# Substitutions in an antibody Fv modelled against a bacterial DUF302 domain-containing protein

Target, the DUF302 domain-containing protein: MNYAYEEKSTQSFEDTLHTLKEAIADNAFGVLYEVNLKDKITSKGFDFDSNFTVLDVCNPKLAKDFLDKQIEVGYFLPCKVVVYEKDDSVYAGVLKPTILIDMVENHDLMGAAKEVEDILITAVKTAVKAD

Starting Fv, numbered sequentially along each chain: VH: QVQLVQSGAEVKKPGASVKVSCKAFGYTFTSNGMHWVRQAPGQGLEWVGWIHPKLGETNYAQKFQGRVTMTRDTSISTAYMELSRLRSDDTAVYYCARGYDGRPHLGIWGQGTMVTVSS VL: DIQMTQSPSSVSASVGDRVTIACRASESIETFLNWYQQRPGKAPQLLIYAAKKLQSGVPSRFSGSGSGTDFTLTINSLQPEDFATYYCQQYKELPFTFGGGTKLEIK

Co-folded model of the target and the binder:
């Protein structure tokens, strides 16, 4: 898939999620919002059996740098990282900042977007490995 | 073998500055945050601050704001902590430490650098 | 800032004893808690991360438990090398903060 980087985890859903948060914390990002879509969907009375957690993650200094150069980048912020279950497997992934920045057609932002993407991909790689 | 090697002991007078170095071996220096922790003689551990080696971004404990500066040189895999306007109660062993595998559970510690501040 | 409180500040025990050390956070840190051991004149060593996971090479007589605000380090069948000072540390959010330490002394 070209819009996201993801890997299959060797850990449980809970452990993958915990390790992902640890890696984010040591990589200058904070978690602004967390939601498990299974919990939201089932709380409304609909069937949905797979955990799917979305984390909104932000580095405020980097966010400011993007917004100062082009305020419309705010449509794509904060960055989105996920942990989910599929076919008895667990995956962790990141929505690629470089794909999103390409949509606003601003070359000056692509280098910074790739740097953010590389940091978040590293966090995903950490989260999917067994302790 | 992953290792952190710190600069040698320092003796300083009040009002001076000190710069402690921490050289990393055996891993990709930019893959982990670098933490600084100090311990005054007979006292507990005190977190001083943190630097992200790739971004250069820092976070300092409130009591050190305005006196501490953390930097790095990625070309030689070295982190630095500089503490200015030294006081006698800054006398401590200063450690650098990094998280294990990109996570902030400090599994790798330098040997410590004794900084003595006396008149 | 999240403040960490350890108790007791010191404890005397004999080889073979079971020792329990408590750590309390000023607000929920979920399970983002480390435990360290420090022997005199040495750098700290990580014992436990994620509140309950043993670091590689740590003897199984060490265990951690708790979540939220209340955490416990337990040493079963105390050995001579376990006489040291123990620190908890939260890593939920910056600035990361340590507990005041618990000195474990031979009785």

All structures and binding outcomes described here are predicted by computation, and none has been measured.

Step 1. The substitution is E to R at heavy position 57, where the CDR-H2 glutamate hydrogen-bonds to target N59 and rests against target K61. Incorporating it is predicted to reduce affinity, so the parent sequence is unchanged. The arginine lies against target L62 instead, and heavy W50 loses its hydrogen bond to target D26. A positive charge may be unwelcome beside the target lysine.

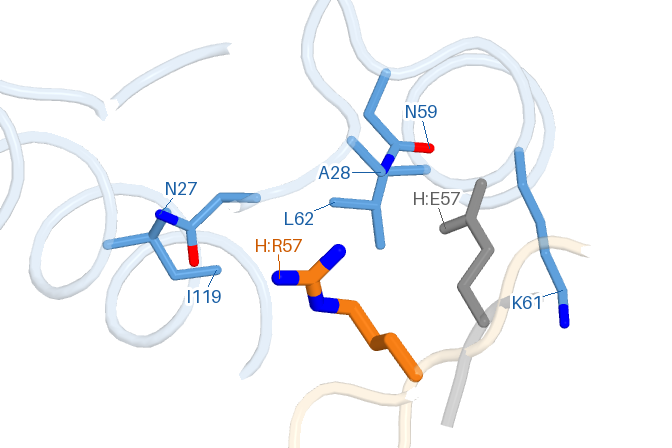
E to R at heavy position 57 near target N59, K61 and L62, with the old side chain gray, the new one orange and target residues blue. Each close-up shows one of several predicted models, with close polar atoms joined by dashes; the text goes by what most predictions agree on, which may be fewer bonds.

Step 2. H to N at heavy position 52 accompanies Y to N at light position 49. The histidine contacts target N27 and the framework tyrosine target D131, each through packing and hydrogen bonding. Against the parent sequence, predicted binding is far worse, and the pair is dropped. The variant cannot be placed reliably on the target. Loss of ring packing is a possible cause, but neither substitution is isolated.

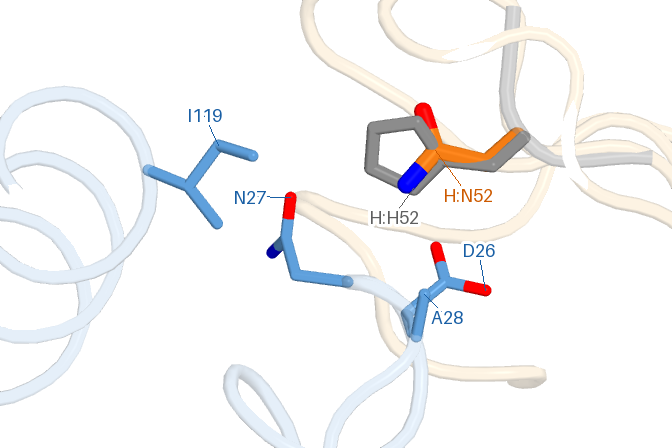
H to N at heavy position 52, overlaid on the parent pose, with target D26, N27 and A28.

Step 3. In CDR-H3, G to P at heavy position 102 accompanies P to R at heavy position 104. The glycine grazes target E22, A23, D26 and N27, while the proline sits against target E22 and D26. In the model, the pair appears to compromise binding severely and is discarded. No dependable complex emerges. Moving the proline may distort the loop, or the arginine may crowd the target helix.

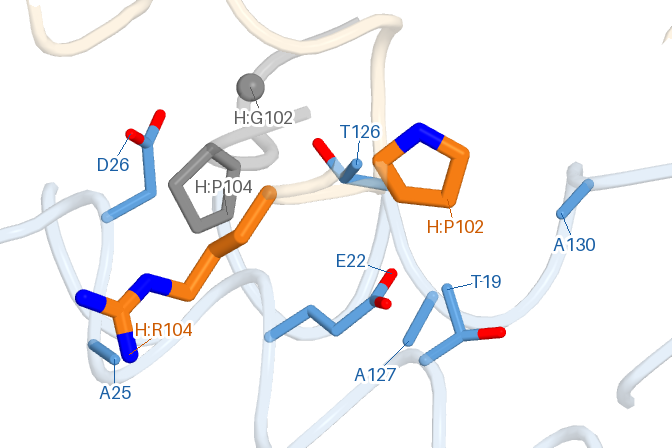
G to P at heavy position 102 and P to R at 104, with target E22 and D26.

Step 4. The substitutions are D to N at heavy position 101, H to N at heavy 105 and K to S at light 52. The aspartate brushes target T126, the histidine brushes target E22, and the lysine makes no lasting contact. Of the parent sequence and the variant, neither is predicted to bind appreciably better, so the parent stays. Heavy N101 gains a hydrogen bond to target D131 without evident net benefit.

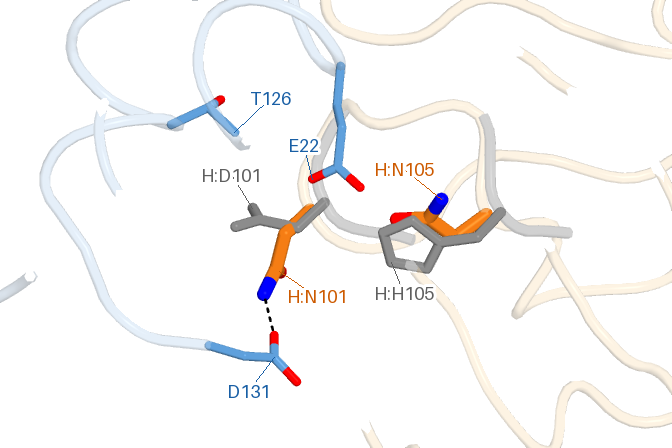
D to N at heavy position 101 and H to N at 105, with target E22, T126 and D131.

Step 5. G to H at heavy position 33 accompanies L to Y at heavy position 55. The CDR-H1 glycine hydrogen-bonds through its backbone to target D26, and the leucine lies against target E115 and I119. Incorporating both is predicted to reduce affinity sharply, and neither is kept. The binding mode becomes uncertain, perhaps because one or both rings are too bulky.

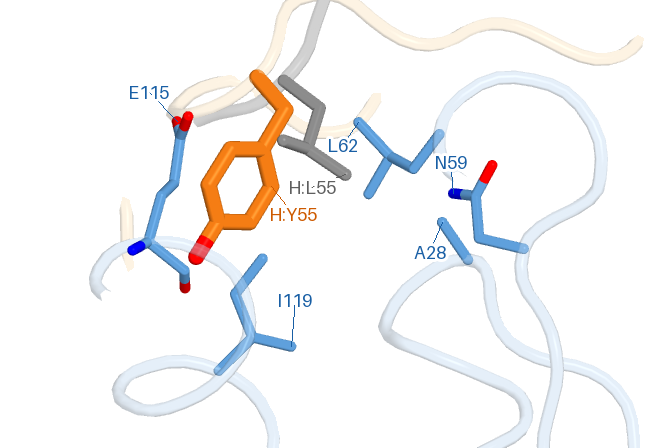
L to Y at heavy position 55, overlaid on the parent pose, with target L62, E115 and I119.

Step 6. A to G at light position 50 removes a methyl group from a residue that only skims target H18 and E22. Computed binding is about equivalent to that of the parent sequence, which is retained. Glycine makes the same faint contacts, suggesting that the methyl contributes little here.

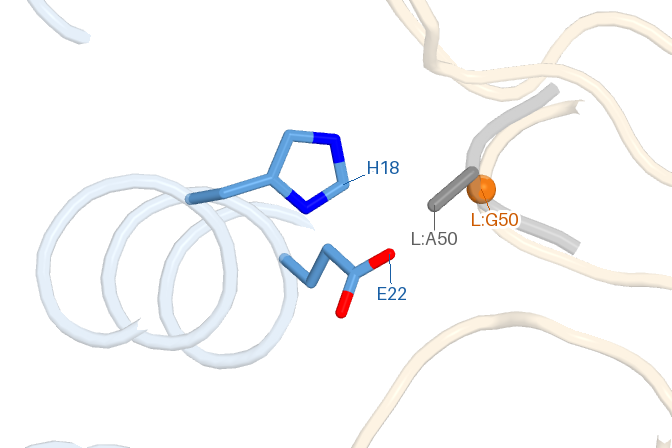
A to G at light position 50, with target H18 and E22.

Step 7. G to A at heavy position 33 and P to V at heavy position 104 replace the glycine bonded to target D26 and the proline against target E22 and D26. In the prediction, the pair appears to compromise binding greatly and is dropped. No reliable arrangement is found. Even a methyl may be too large at heavy 33, although the branched valine could also be responsible.

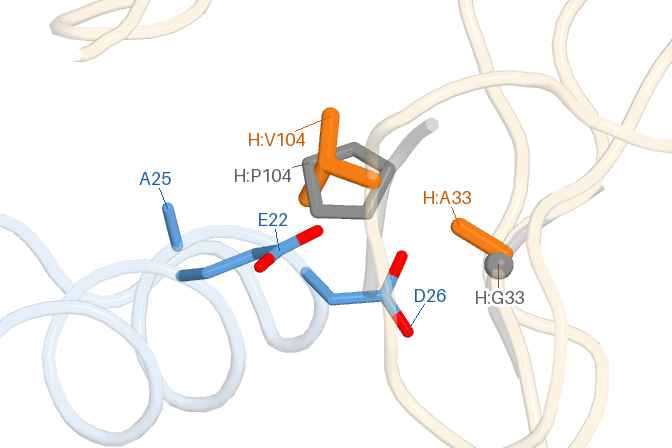
G to A at heavy position 33 and P to V at 104, with target E22, A25 and D26.

Step 8. Y to R at heavy position 100 replaces a CDR-H3 tyrosine with no persistent target contact. Of the two sequences, the better predicted binder is the variant, which becomes the parent sequence. The arginine forms a salt bridge with target D131, and heavy H105 now packs against and hydrogen-bonds to target E22. The long, positive side chain probably suits the acidic end of the target chain.

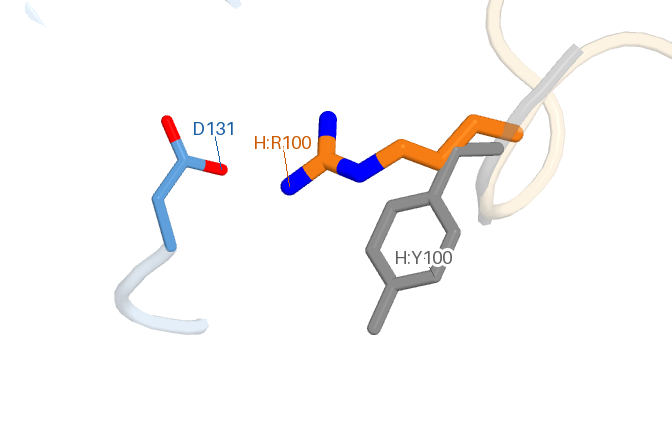
Y to R at heavy position 100, with target D131.

Step 9. H to Q at heavy position 52 replaces the ring that touches and hydrogen-bonds to target N27. Incorporating it is expected to leave affinity about the same, and it is not carried forward. Glutamine preserves both interactions, so an amide of this length seems able to stand in for histidine. Heavy L55 and H105 lose packing against target L62 and E22, respectively.

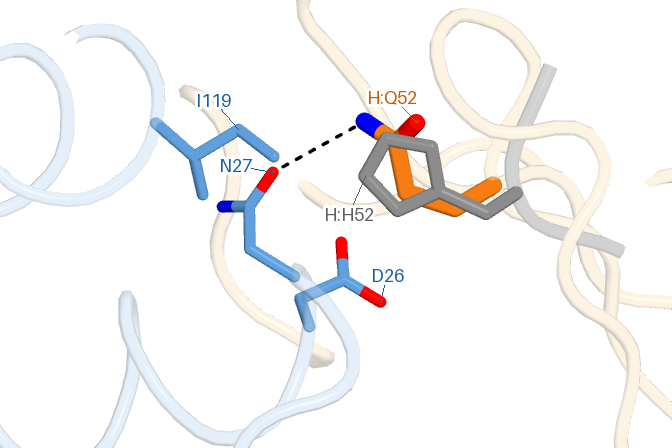
H to Q at heavy position 52, with target D26, N27 and I119.

Step 10. H to Q at heavy position 52 is combined with P to L at heavy 104 and Y to H at light 49. The outgoing histidine contacts target N27, the proline target E22 and D26, and the tyrosine target D131. Relative to the parent sequence, predicted binding is better, and all three are adopted. Heavy L104 keeps the packing and adds a backbone hydrogen bond to target E22, plausibly through the amide hydrogen that proline lacks. Heavy Q52 rests against target N27 and A28, and light H49 against target D131, both without their predecessors' hydrogen bonds. Heavy H35 and W50 lose hydrogen bonds to target D26, while heavy R103 gains one to the backbone of target T126. The gain cannot be assigned to any single substitution.

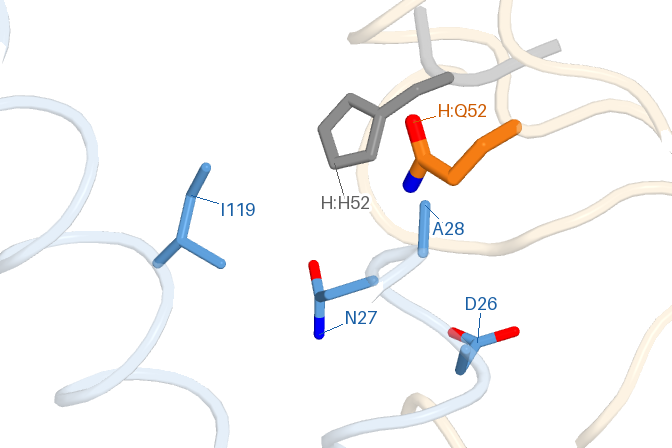
H to Q at heavy position 52, with target D26, N27 and A28.

Step 11. D to Q at heavy position 101 accompanies H to N at heavy position 105. The aspartate now lies close to the similarly charged target D131, and the histidine hydrogen-bonds to target E22 and D131. In the model, the pair appears to boost binding, and it enters the parent sequence. Heavy Q101 only grazes the target, while heavy N105 keeps the bond to target D131. Relief of charge repulsion is a likely, though not isolated, cause. It would fit the neutral result of step 4, when the aspartates had no such close approach.

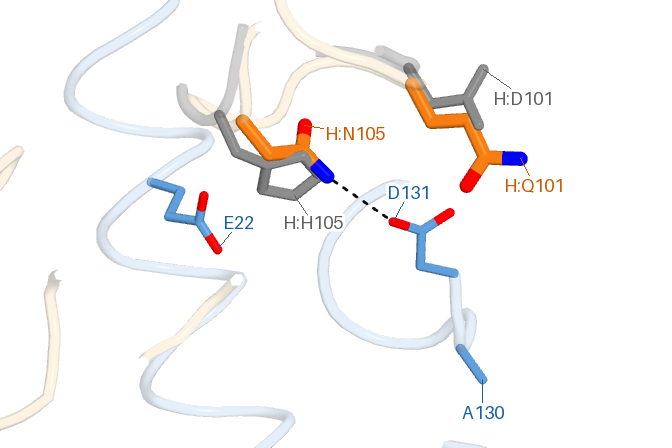
D to Q at heavy position 101 and H to N at 105, with target E22, A130 and D131.

Step 12. Q to H at heavy position 52 and R to Y at heavy position 100 restore starting residues. The glutamine lies against target N27 and A28, and the arginine pairs with target D131. Of the two sequences, the better predicted binder by far is the parent, which stays. Histidine keeps the packing, but tyrosine makes no stable contact, and heavy N105 also releases target D131. Together with steps 8 and 9, this points to the lost salt bridge as the likelier cause.

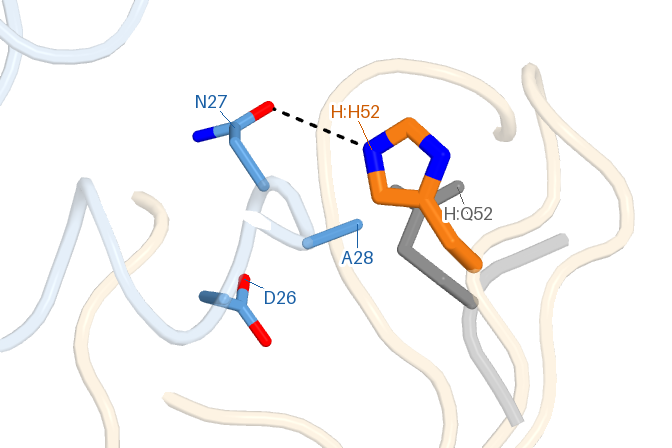
Q to H at heavy position 52, with target D26, N27 and A28.

Step 13. E to Q at heavy position 57 neutralizes a residue that touches target A28 and hydrogen-bonds to target N59. Incorporating it is not predicted to alter affinity appreciably, so glutamate remains. Glutamine keeps both contacts and also meets target K61. With step 1, this suggests that size and hydrogen bonding matter more here than negative charge.

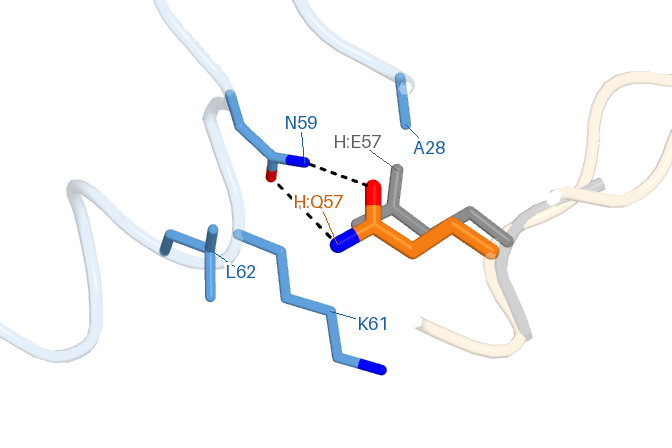
E to Q at heavy position 57, with target A28, N59 and K61.

Step 14. G to Y at heavy position 33 accompanies F to L at light position 32. The glycine backbone bonds to target D26, and the CDR-L1 phenylalanine lies across target H18 and K21. Compared with the parent sequence, computed binding is far worse, and both are rejected. The model yields no trustworthy complex. Crowding at heavy 33 would fit steps 5 and 7, but loss of the light-chain ring may contribute.

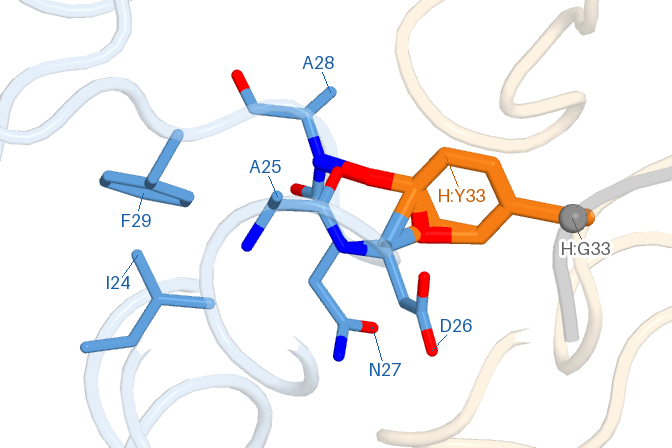
G to Y at heavy position 33, with target A25, D26 and N27.

The best design overall comes from step 11 and is predicted to bind far better than the starting Fv, with a confidently modelled interface. It carries heavy Q52, R100, Q101, L104 and N105, and light H49.

Final Fv: VH: QVQLVQSGAEVKKPGASVKVSCKAFGYTFTSNGMHWVRQAPGQGLEWVGWIQPKLGETNYAQKFQGRVTMTRDTSISTAYMELSRLRSDDTAVYYCARGRQGRLNLGIWGQGTMVTVSS VL: DIQMTQSPSSVSASVGDRVTIACRASESIETFLNWYQQRPGKAPQLLIHAAKKLQSGVPSRFSGSGSGTDFTLTINSLQPEDFATYYCQQYKELPFTFGGGTKLEIK

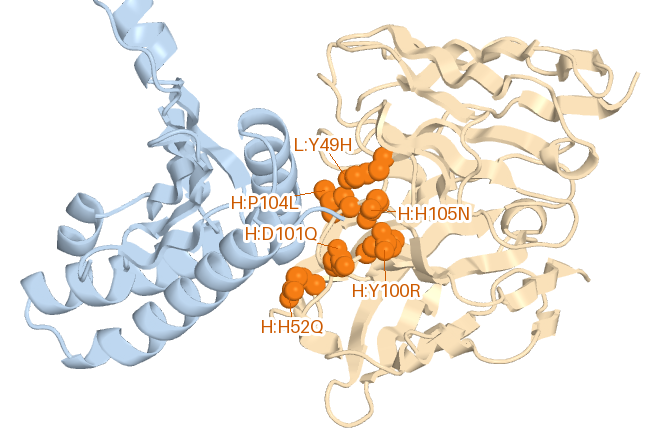
The whole final complex, with the target pale blue, the binder pale orange and side chains that differ from the start as orange spheres.

Against this target, the predictions favor a CDR-H3 that complements its acidic residues. The clearest preference is for arginine at heavy 100, paired with target D131. Neutral amides at heavy 101 and 105 are favored too, as is leucine at heavy 104 against target E22 and D26, although each is supported only in combination. Heavy R103 lies across target T19, E22 and D131.

Around target D26 to A28, the favored design has glycine at heavy 33, tryptophan at heavy 50 and glutamine at heavy 52, with glutamate or glutamine at heavy 57 reaching target N59. Aromatic light F32 and Y91 cover target H18, while light E30 and K53 offer opposite charges to target K21 and D15. These light-chain roles, like those of heavy W50 and R103, are inferred mainly from modelled contacts.

The predictions disfavor arginine at heavy 57 and, probably, an acidic side chain beside target D131. Every variant replacing heavy G33 fares far worse in the model, as do those with heavy N52, Y55, P102, R104 or V104, or light L32 or N49. Each of these carries a second substitution, so the individual penalties remain uncertain.